Nanobody variants against a Rhodococcus integron gene cassette protein

The target is an integron gene cassette protein from Rhodococcus: MSTTATEIATWMTDIITTEHKVTQTDMVDAIEAKFGPEWTYVNDNDHVSIDRAVLREFRKAHRGGVKWDREDRAWYVDDTAAAEGTDSETTGN

The starting nanobody, numbered sequentially along its chain, is: EVQLVESGGGVVQPGGSLRLSCAASGFTFEDYYMSWVRQAPGKGPEWVSSIYQMGDITLYADSVKGRFTISRDNSKNTLYLQMNSLRPEDTALYYCARDDIPRGYRSRGLGNYHSSQGTLVTVSS

Predicted complex (target, then binder):
Amino acid sequence: MSTTATEIATWMTDIITTEHKVTQTDMVDAIEAKFGPEWTYVNDNDHVSIDRAVLREFRKAHRGGVKWDREDRAWYVDDTAAAEGTDSETTGN
Amino acid sequence: EVQLVESGGGVVQPGGSLRLSCAASGFTFEDYYMSWVRQAPGKGPEWVSSIYQMGDITLYADSVKGRFTISRDNSKNTLYLQMNSLRPEDTALYYCARDDIPRGYRSRGLGNYHSSQGTLVTVSS
């Protein structure tokens, strides 16, 4: 049974939503454990990164619902952003 | 007051199993990563395993992968470590730690708070 980048991206989004904040390093380990090491690679800075196709699908899947914390190097779900995501309906005339 | 109380240690033969428990109080348990750390005689502390707030991500040191299983029950404010296929090298004082993710660093640290007690595991013929 083949694993697709979309399957992994959906799973990533579900995990981050449930856990609220997950570091990139821990997500890499979880992907390797569940889907295998072919979905991660060591980049030029000796950091393990997630496959580019997975990251592309991940960004599509969450569409701004998942944020990046640069200091903690972690993805998180911002409950404040979700609450503030209510736009005024006055843009309709 | 934050408190973590370990139990379940003891003496077992190589190849045996033990299940450690860590009862937490004084904080909202489900909001924190939790870790197991061990310290063998004459050595510094060694990270063993960590678990995310809802239990969806578990992490293990290479030395224990496949033998140890971390888990948590947020309804009971309790962290667990199932230790199987124990070896003499697993002999140590085991303690649980509340682990805040440090800025710019990884959750596999020794935690920001732990009890001074721990629970002793001795694996000996």

All structures and changes in binding described here are computed predictions, and none has been checked by experiment.

R103H, in the binder's CDR3, is predicted to destabilize the complex relative to the starting design, which serves as the reference. Arg103 rests against Asp72 in a target loop, and the histidine variant cannot be placed reliably. A shorter, mostly neutral side chain may be a poorer partner for that acid.

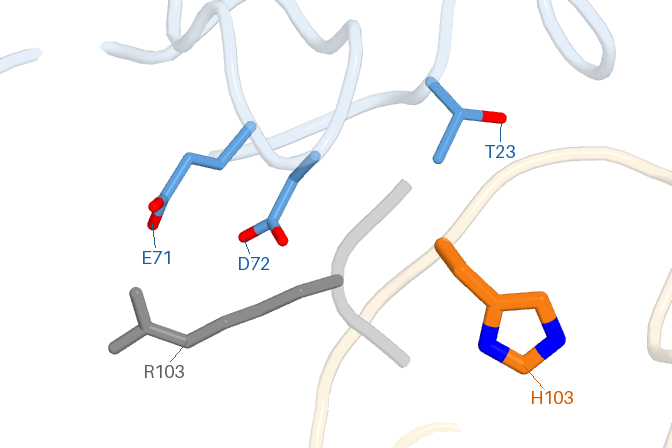
R103H overlaid on the reference pose near target Thr23, Glu71 and Asp72, with the old side chain gray, the new one orange and target residues blue. The close-ups each come from a single predicted structure, whose polar contacts are dashed; some don't hold up in repeat predictions, and the text doesn't count them.

Together, Y52A, I57L and R103Y are predicted to destabilize the complex. In the reference CDR2, Tyr52 lies against target Glu19, Val22 and Asp26 and hydrogen bonds to Asp26 and the Thr23 backbone, while Ile57 meets target Ile15 and Val22. Alanine could hardly fill the tyrosine's role, but the variant's pose is uncertain and the substitutions cannot be judged separately.

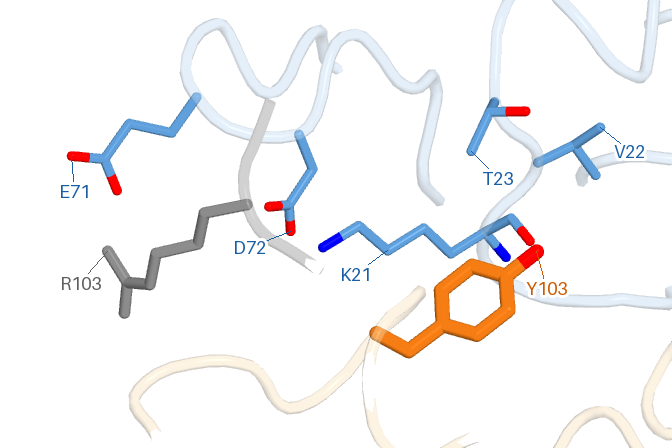
R103Y overlaid on the reference pose near target Lys21, Thr23 and Asp72.

A variant with Y33R, Y52G and Q53H is also predicted to destabilize the complex. It removes the Tyr52 ring, replaces a CDR1 tyrosine that grazes target Lys21, and alters a CDR2 residue whose backbone bonds to target Glu19. No dependable pose emerges. Lost packing and a positive charge near target Lys21 are both possible causes.

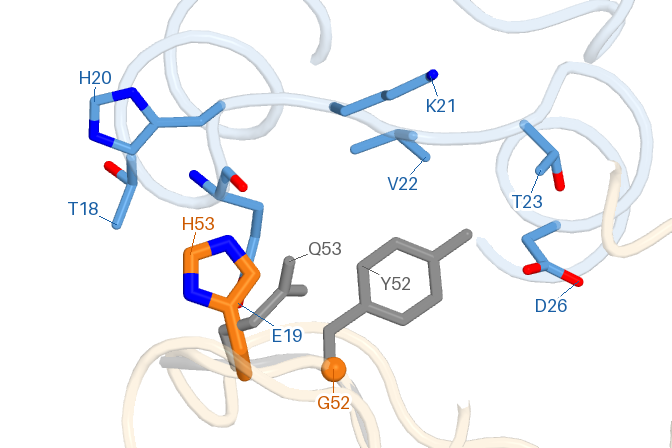
Y52G and Q53H overlaid on the reference pose near target Glu19, Val22, Thr23 and Asp26.

Pairing Q53S with I57Y in CDR2 is predicted to destabilize the complex greatly. Tyrosine may be too bulky for the place Ile57 occupies against target Ile15 and Val22, although the new contacts are unresolved and the serine could contribute.

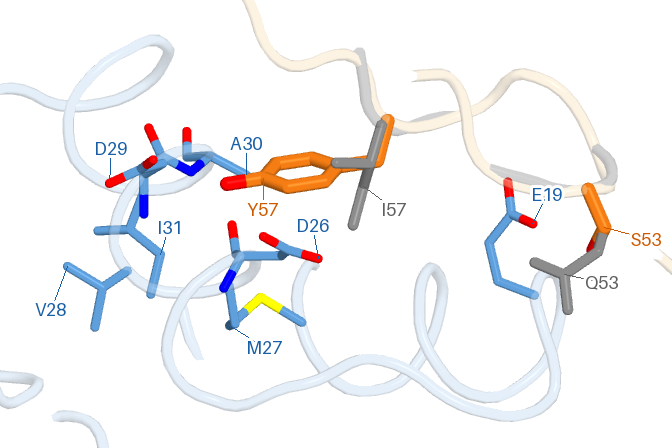
I57Y and Q53S overlaid on the reference pose near target Glu19, Asp26 and Ala30.

The CDR3 substitution R106I is predicted to destabilize the complex severely. Arg106 has no persistent target contact in the reference, and the variant has no trustworthy pose, so the contacts do not explain this result.

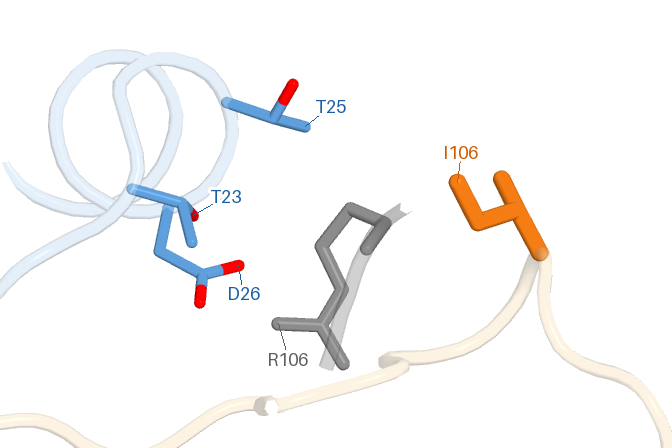
R106I overlaid on the reference pose near target Thr23, Thr25 and Asp26.

Y52T with P102H is predicted to destabilize the complex by a wide margin. Threonine lacks the reach of Tyr52, and replacing Pro102, which only brushes target Asp72, may change the shape of CDR3. With the variant's placement in doubt, either explanation remains open.

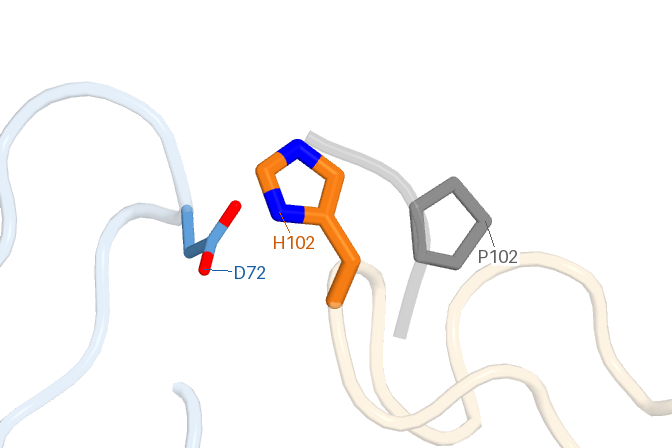
P102H overlaid on the reference pose near target Asp72.

The CDR2 substitution Q53P is predicted to stabilize the complex, and this variant becomes the reference. The backbone hydrogen bond from Gln53 to target Glu19 gives way to a glancing contact, as proline has no amide hydrogen to donate. The pose shifts, and binder Ser107 loses its hydrogen bond to target Asp26. These losses do not account for a gain; proline may instead favor a useful loop shape.

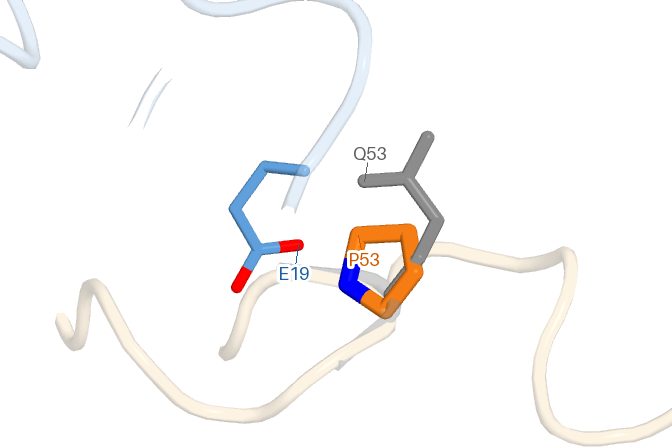
Q53P beside target Glu19.

Together, P53K and D56L are predicted to stabilize the complex greatly, and both enter the reference. Lys53 restores the backbone bond to target Glu19. Binder Asp56 holds a negative charge close to that glutamate, whereas Leu56 is neutral, keeps the backbone bond and extends the packing from target Ile15 and Glu19 to Thr18. Binder Pro102 also gains contact with target Lys21. Relief of repulsion beside the helix is a plausible cause, though this pair alone cannot establish it.

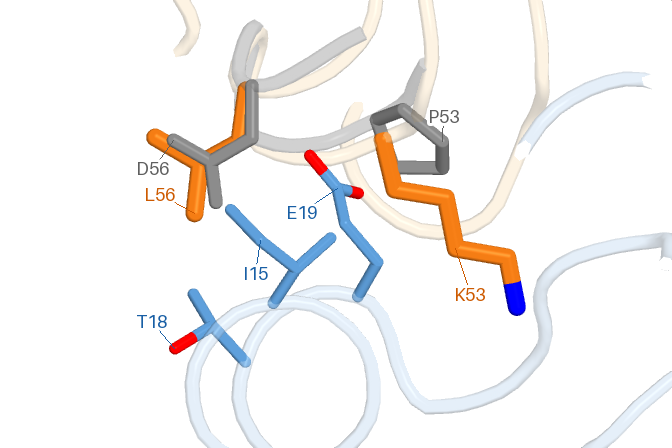
D56L and P53K beside target Ile15, Thr18 and Glu19.

Y52M is predicted to destabilize the complex sharply. The variant cannot be positioned with confidence. Methionine is large and hydrophobic but has neither a ring nor a hydroxyl, which suggests that nonpolar bulk cannot replace the tyrosine's fit against target Val22 and its hydrogen bonds to Thr23 and Asp26.

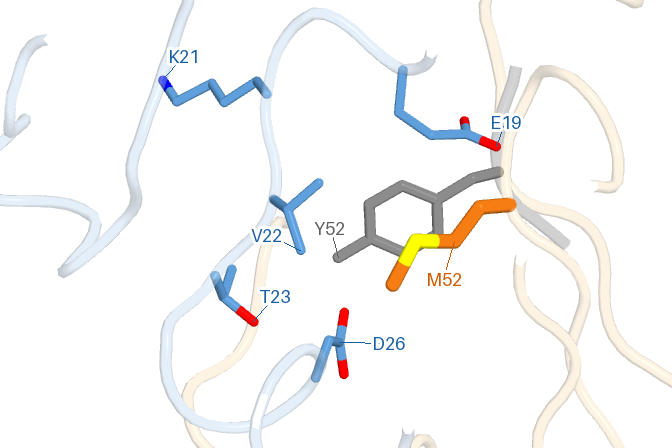
Y52M beside target Glu19, Val22, Thr23 and Asp26.

With K53P, the predicted stability of the complex is about unchanged, and the reference keeps Lys53. Proline again gives up the backbone bond to target Glu19, so that bond appears dispensable. This variant also differs from the earlier Q53P reference only by D56L, which points to Leu56 as the source of the large predicted gain.

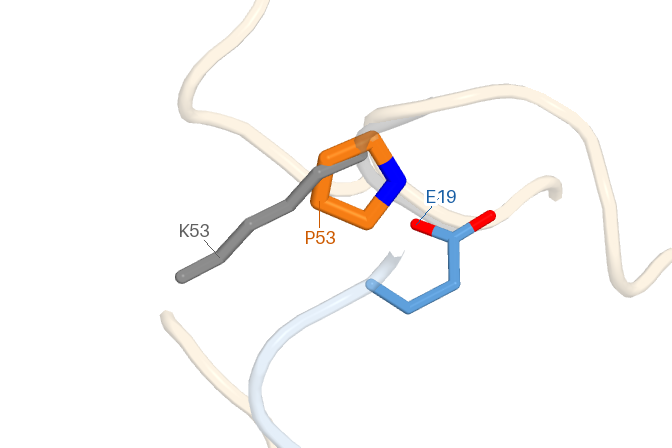
K53P beside target Glu19.

Combining Y52V, M54L and P102T is predicted to destabilize the complex strongly. In the reference, Met54 of CDR2 lies against target Thr18 and Glu19, and Pro102 against Lys21 and Thr23 of the target strand. The variant's own contacts are uncertain. Losing Tyr52 could be enough, but the other substitutions may add to the damage.

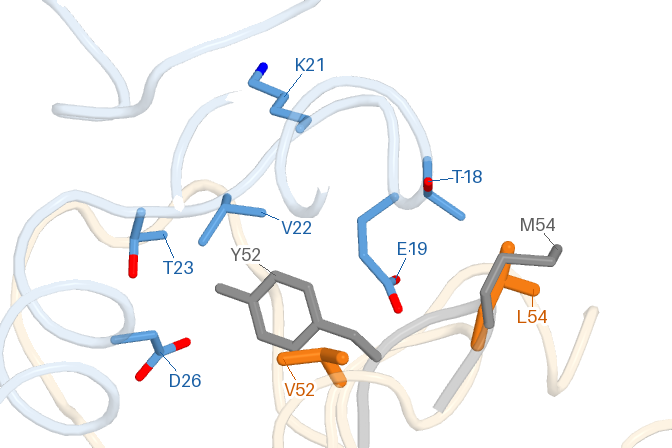
Y52V and M54L beside target Thr18, Glu19, Val22 and Asp26.

M54K with I101N is predicted to leave the complex about as stable as before, so the reference stands. Lys54 preserves methionine's packing against target Thr18 and Glu19 and its backbone bond to Glu19. In CDR3, Asn101 skims target Asp72 just as isoleucine does. The pose shifts, bringing binder Arg103 against target Asp72, while binder Tyr105 gains a hydrogen bond and Arg106 a salt bridge to target Asp26. Added contacts evidently need not improve the prediction.

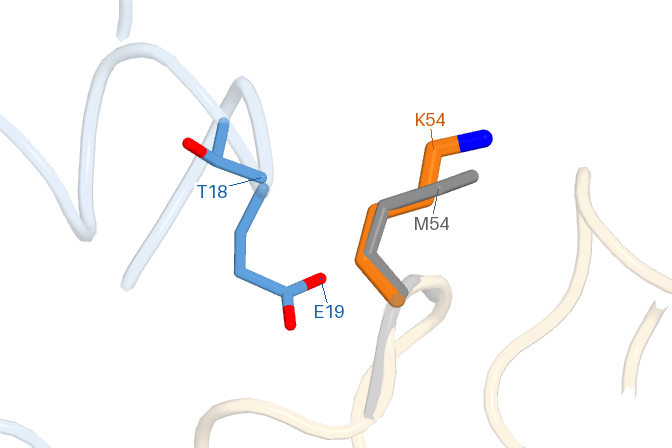
M54K beside target Thr18 and Glu19.

A variant carrying Y33Q, G55Y and I101A is predicted to destabilize the complex greatly. In the reference, Tyr33 hydrogen bonds to the backbone of target Lys21, the Gly55 backbone bonds to target Glu19, and Ile101 is marginal to the interface. The CDR2 turn may need glycine's small size or flexibility, but no reliable pose or separate substitution tests that idea.

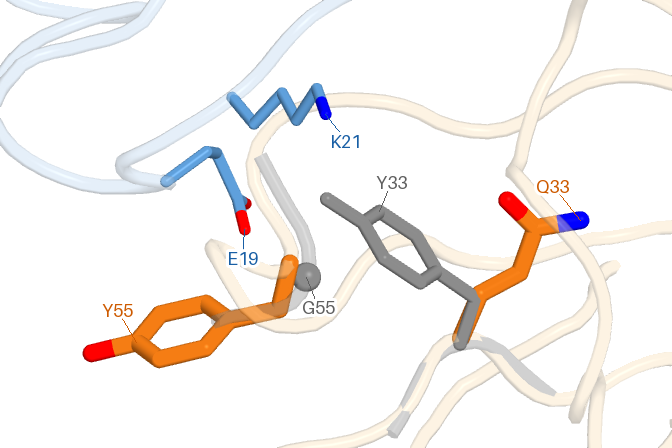
G55Y and Y33Q overlaid on the reference pose near target Glu19 and Lys21.

On its own, Y52T is predicted to destabilize the complex severely. Thr52 touches and hydrogen bonds to target Glu19 but no longer reaches Val22, Thr23 or Asp26. Binder Pro102 also leaves target Lys21 and Thr23, and a new contact between binder Ile57 and target Ala30 does not compensate. Tyrosine's value seems to lie in spanning the site from Glu19 across the strand to Asp26.

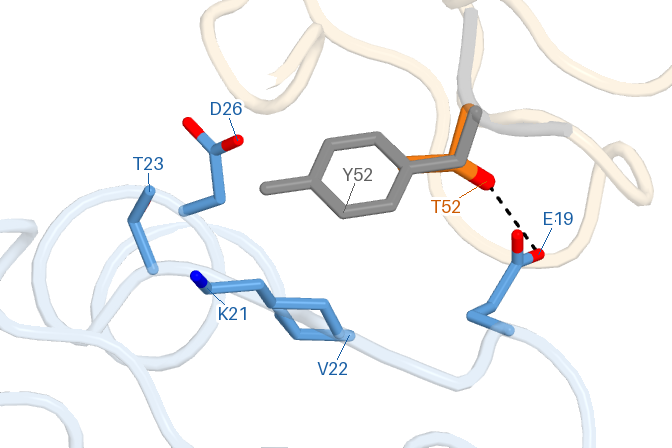
Y52T beside target Glu19, Val22, Thr23 and Asp26.

Y52T together with L56A is likewise predicted to destabilize the complex greatly. Thr52 again reaches only target Glu19, and Ala56 loses target Thr18. In the shifted pose, binder Ile57 trades target Val22 for Ala30, binder Leu59 and Pro102 leave target Asp26 and Lys21 respectively, and binder Tyr33 bonds to Asp26. Because Y52T is so costly alone, the alanine's effect is unclear.

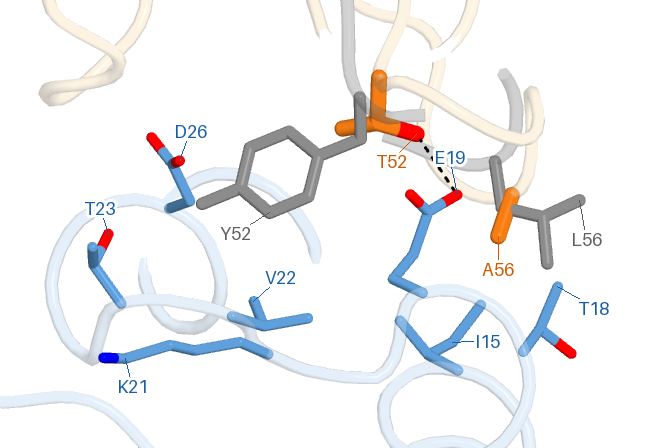
L56A and Y52T beside target Ile15, Thr18, Glu19 and Asp26.

Combining K53P, M54K and I101N is predicted to stabilize the complex, and all three pass into the reference. Pro53 retains only a light touch on target Glu19, Lys54 keeps methionine's contacts, and Asn101 has no lasting contact. Lys54 may supply the positive charge near Glu19 that leaves with Lys53, but the contacts do not explain the gain. Neither K53P nor the other pair helps separately, so the benefit appears to depend on the combination.

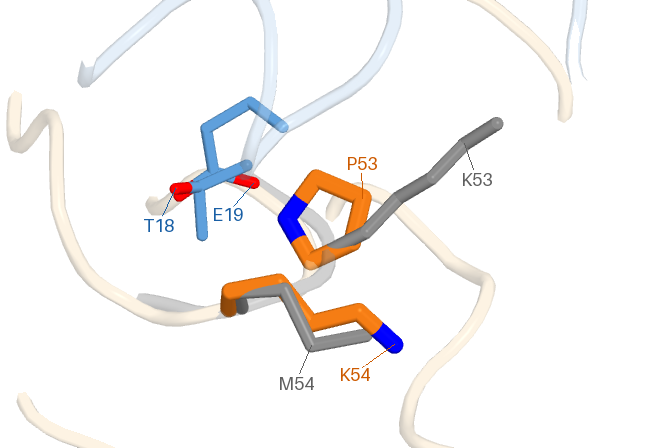
M54K and K53P beside target Thr18 and Glu19.

Y52S is predicted to destabilize the complex strongly. Like threonine, serine touches and hydrogen bonds to target Glu19 while giving up Val22, Thr23 and Asp26. The binder shifts and its Tyr33 bonds to target Asp26, without making up the loss. A hydroxyl on a short side chain seems unable to do the work of Tyr52.

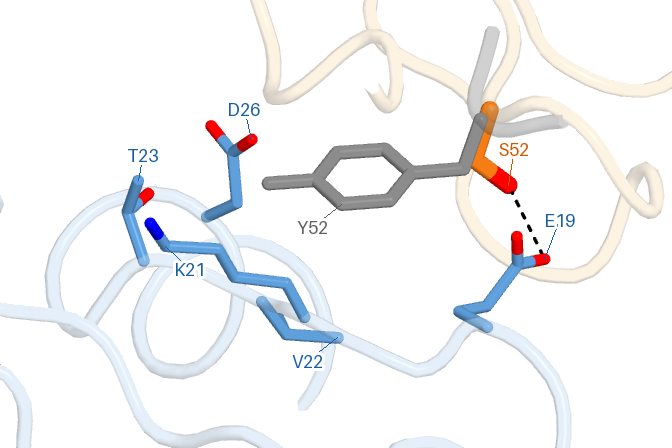
Y52S beside target Glu19, Val22, Thr23 and Asp26.

The pair P53S and I57P is predicted to destabilize the complex by a wide margin. Proline at position 57 could distort CDR2 and forfeit the packing against target Ile15 and Val22, while serine could loosen the loop. The variant yields no credible pose to distinguish these effects.

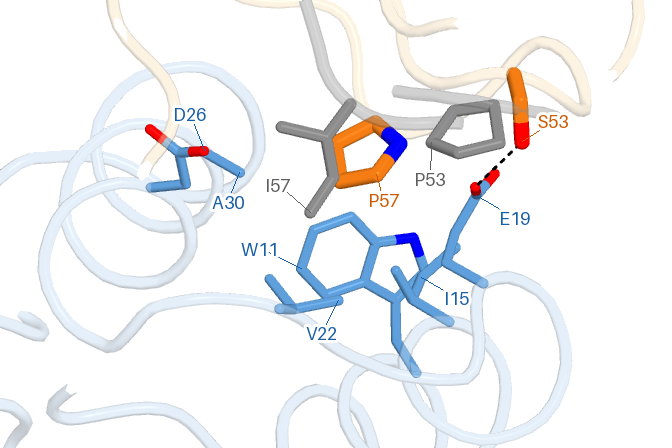
I57P and P53S near target Ile15, Glu19 and Val22.

By itself, I57Y is predicted to destabilize the complex greatly. Tyr57 lies against target Asp26 and Ala30 in place of Ile15 and Val22, the pose shifts, and binder Leu59 loses target Asp26. The ring apparently does not fit the hydrophobic patch that isoleucine covers, consistent with the earlier result for Q53S with I57Y.

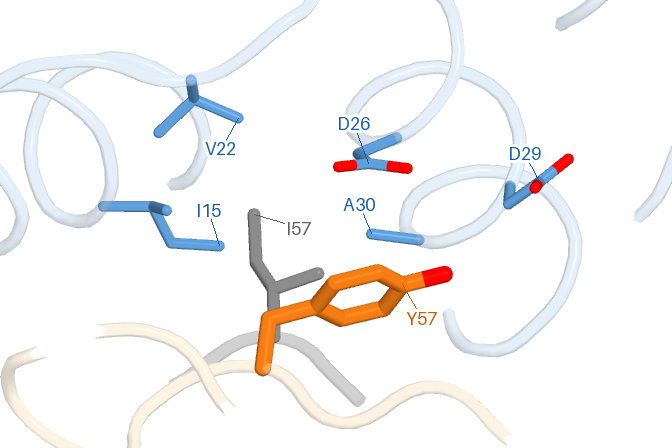
I57Y near target Ile15, Val22, Disp26 and Ala30.

The best design overall carries Q53P, M54K, D56L and I101N, and is predicted to form a far more stable complex than the starting nanobody. Its interface is modelled with confidence, and its sequence is: EVQLVESGGGVVQPGGSLRLSCAASGFTFEDYYMSWVRQAPGKGPEWVSSIYPKGLITLYADSVKGRFTISRDNSKNTLYLQMNSLRPEDTALYYCARDDNPRGYRSRGLGNYHSSQGTLVTVSS

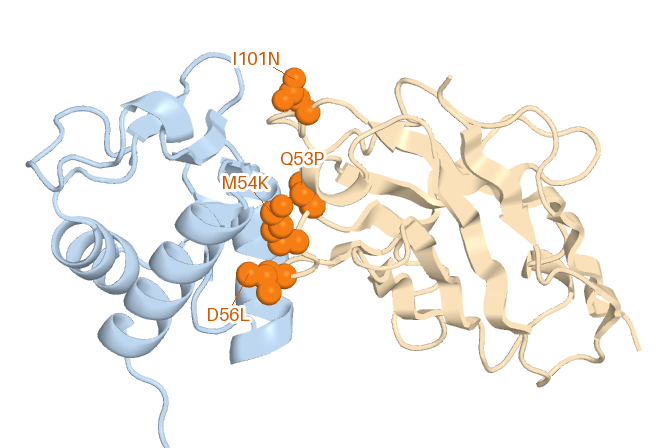
The whole final complex, with the target pale blue, the binder pale orange and the side chains changed by Q53P, M54K, D56L and I101N as orange spheres.

The predictions favor a binder whose CDR2 carries the interface, covering the target's helical Ile15, Thr18, Glu19 and Asp26 and the strand at Val22 and Thr23. Binder position 52 wants tyrosine, which combines broad packing with hydrogen bonds at long reach. Position 57 suits a branched aliphatic side chain, with isoleucine the best tried, and position 56 favors a neutral, hydrophobic leucine. The backbone of binder residues 54 to 56 bonds to target Glu19, so Gly55 is prudent to keep. Position 54 accepts a long methionine or lysine, with lysine favored alongside Pro53 and Asn101.

Around this core, binder Leu59 meets target Asp26 and Asp29, Pro102 meets target Thr23, Arg106 meets target Thr25, and framework Arg108 forms a salt bridge with target Asp26. Substitutions at Leu59 and Arg108 remain untested. The predictions argue against an acid at binder position 56, a short or nonaromatic side chain at 52 and a bulky ring at 57. They also favor keeping Arg103 and Arg106, whose charge may suit this acidic surface, though each is tested alone only once, in the starting design.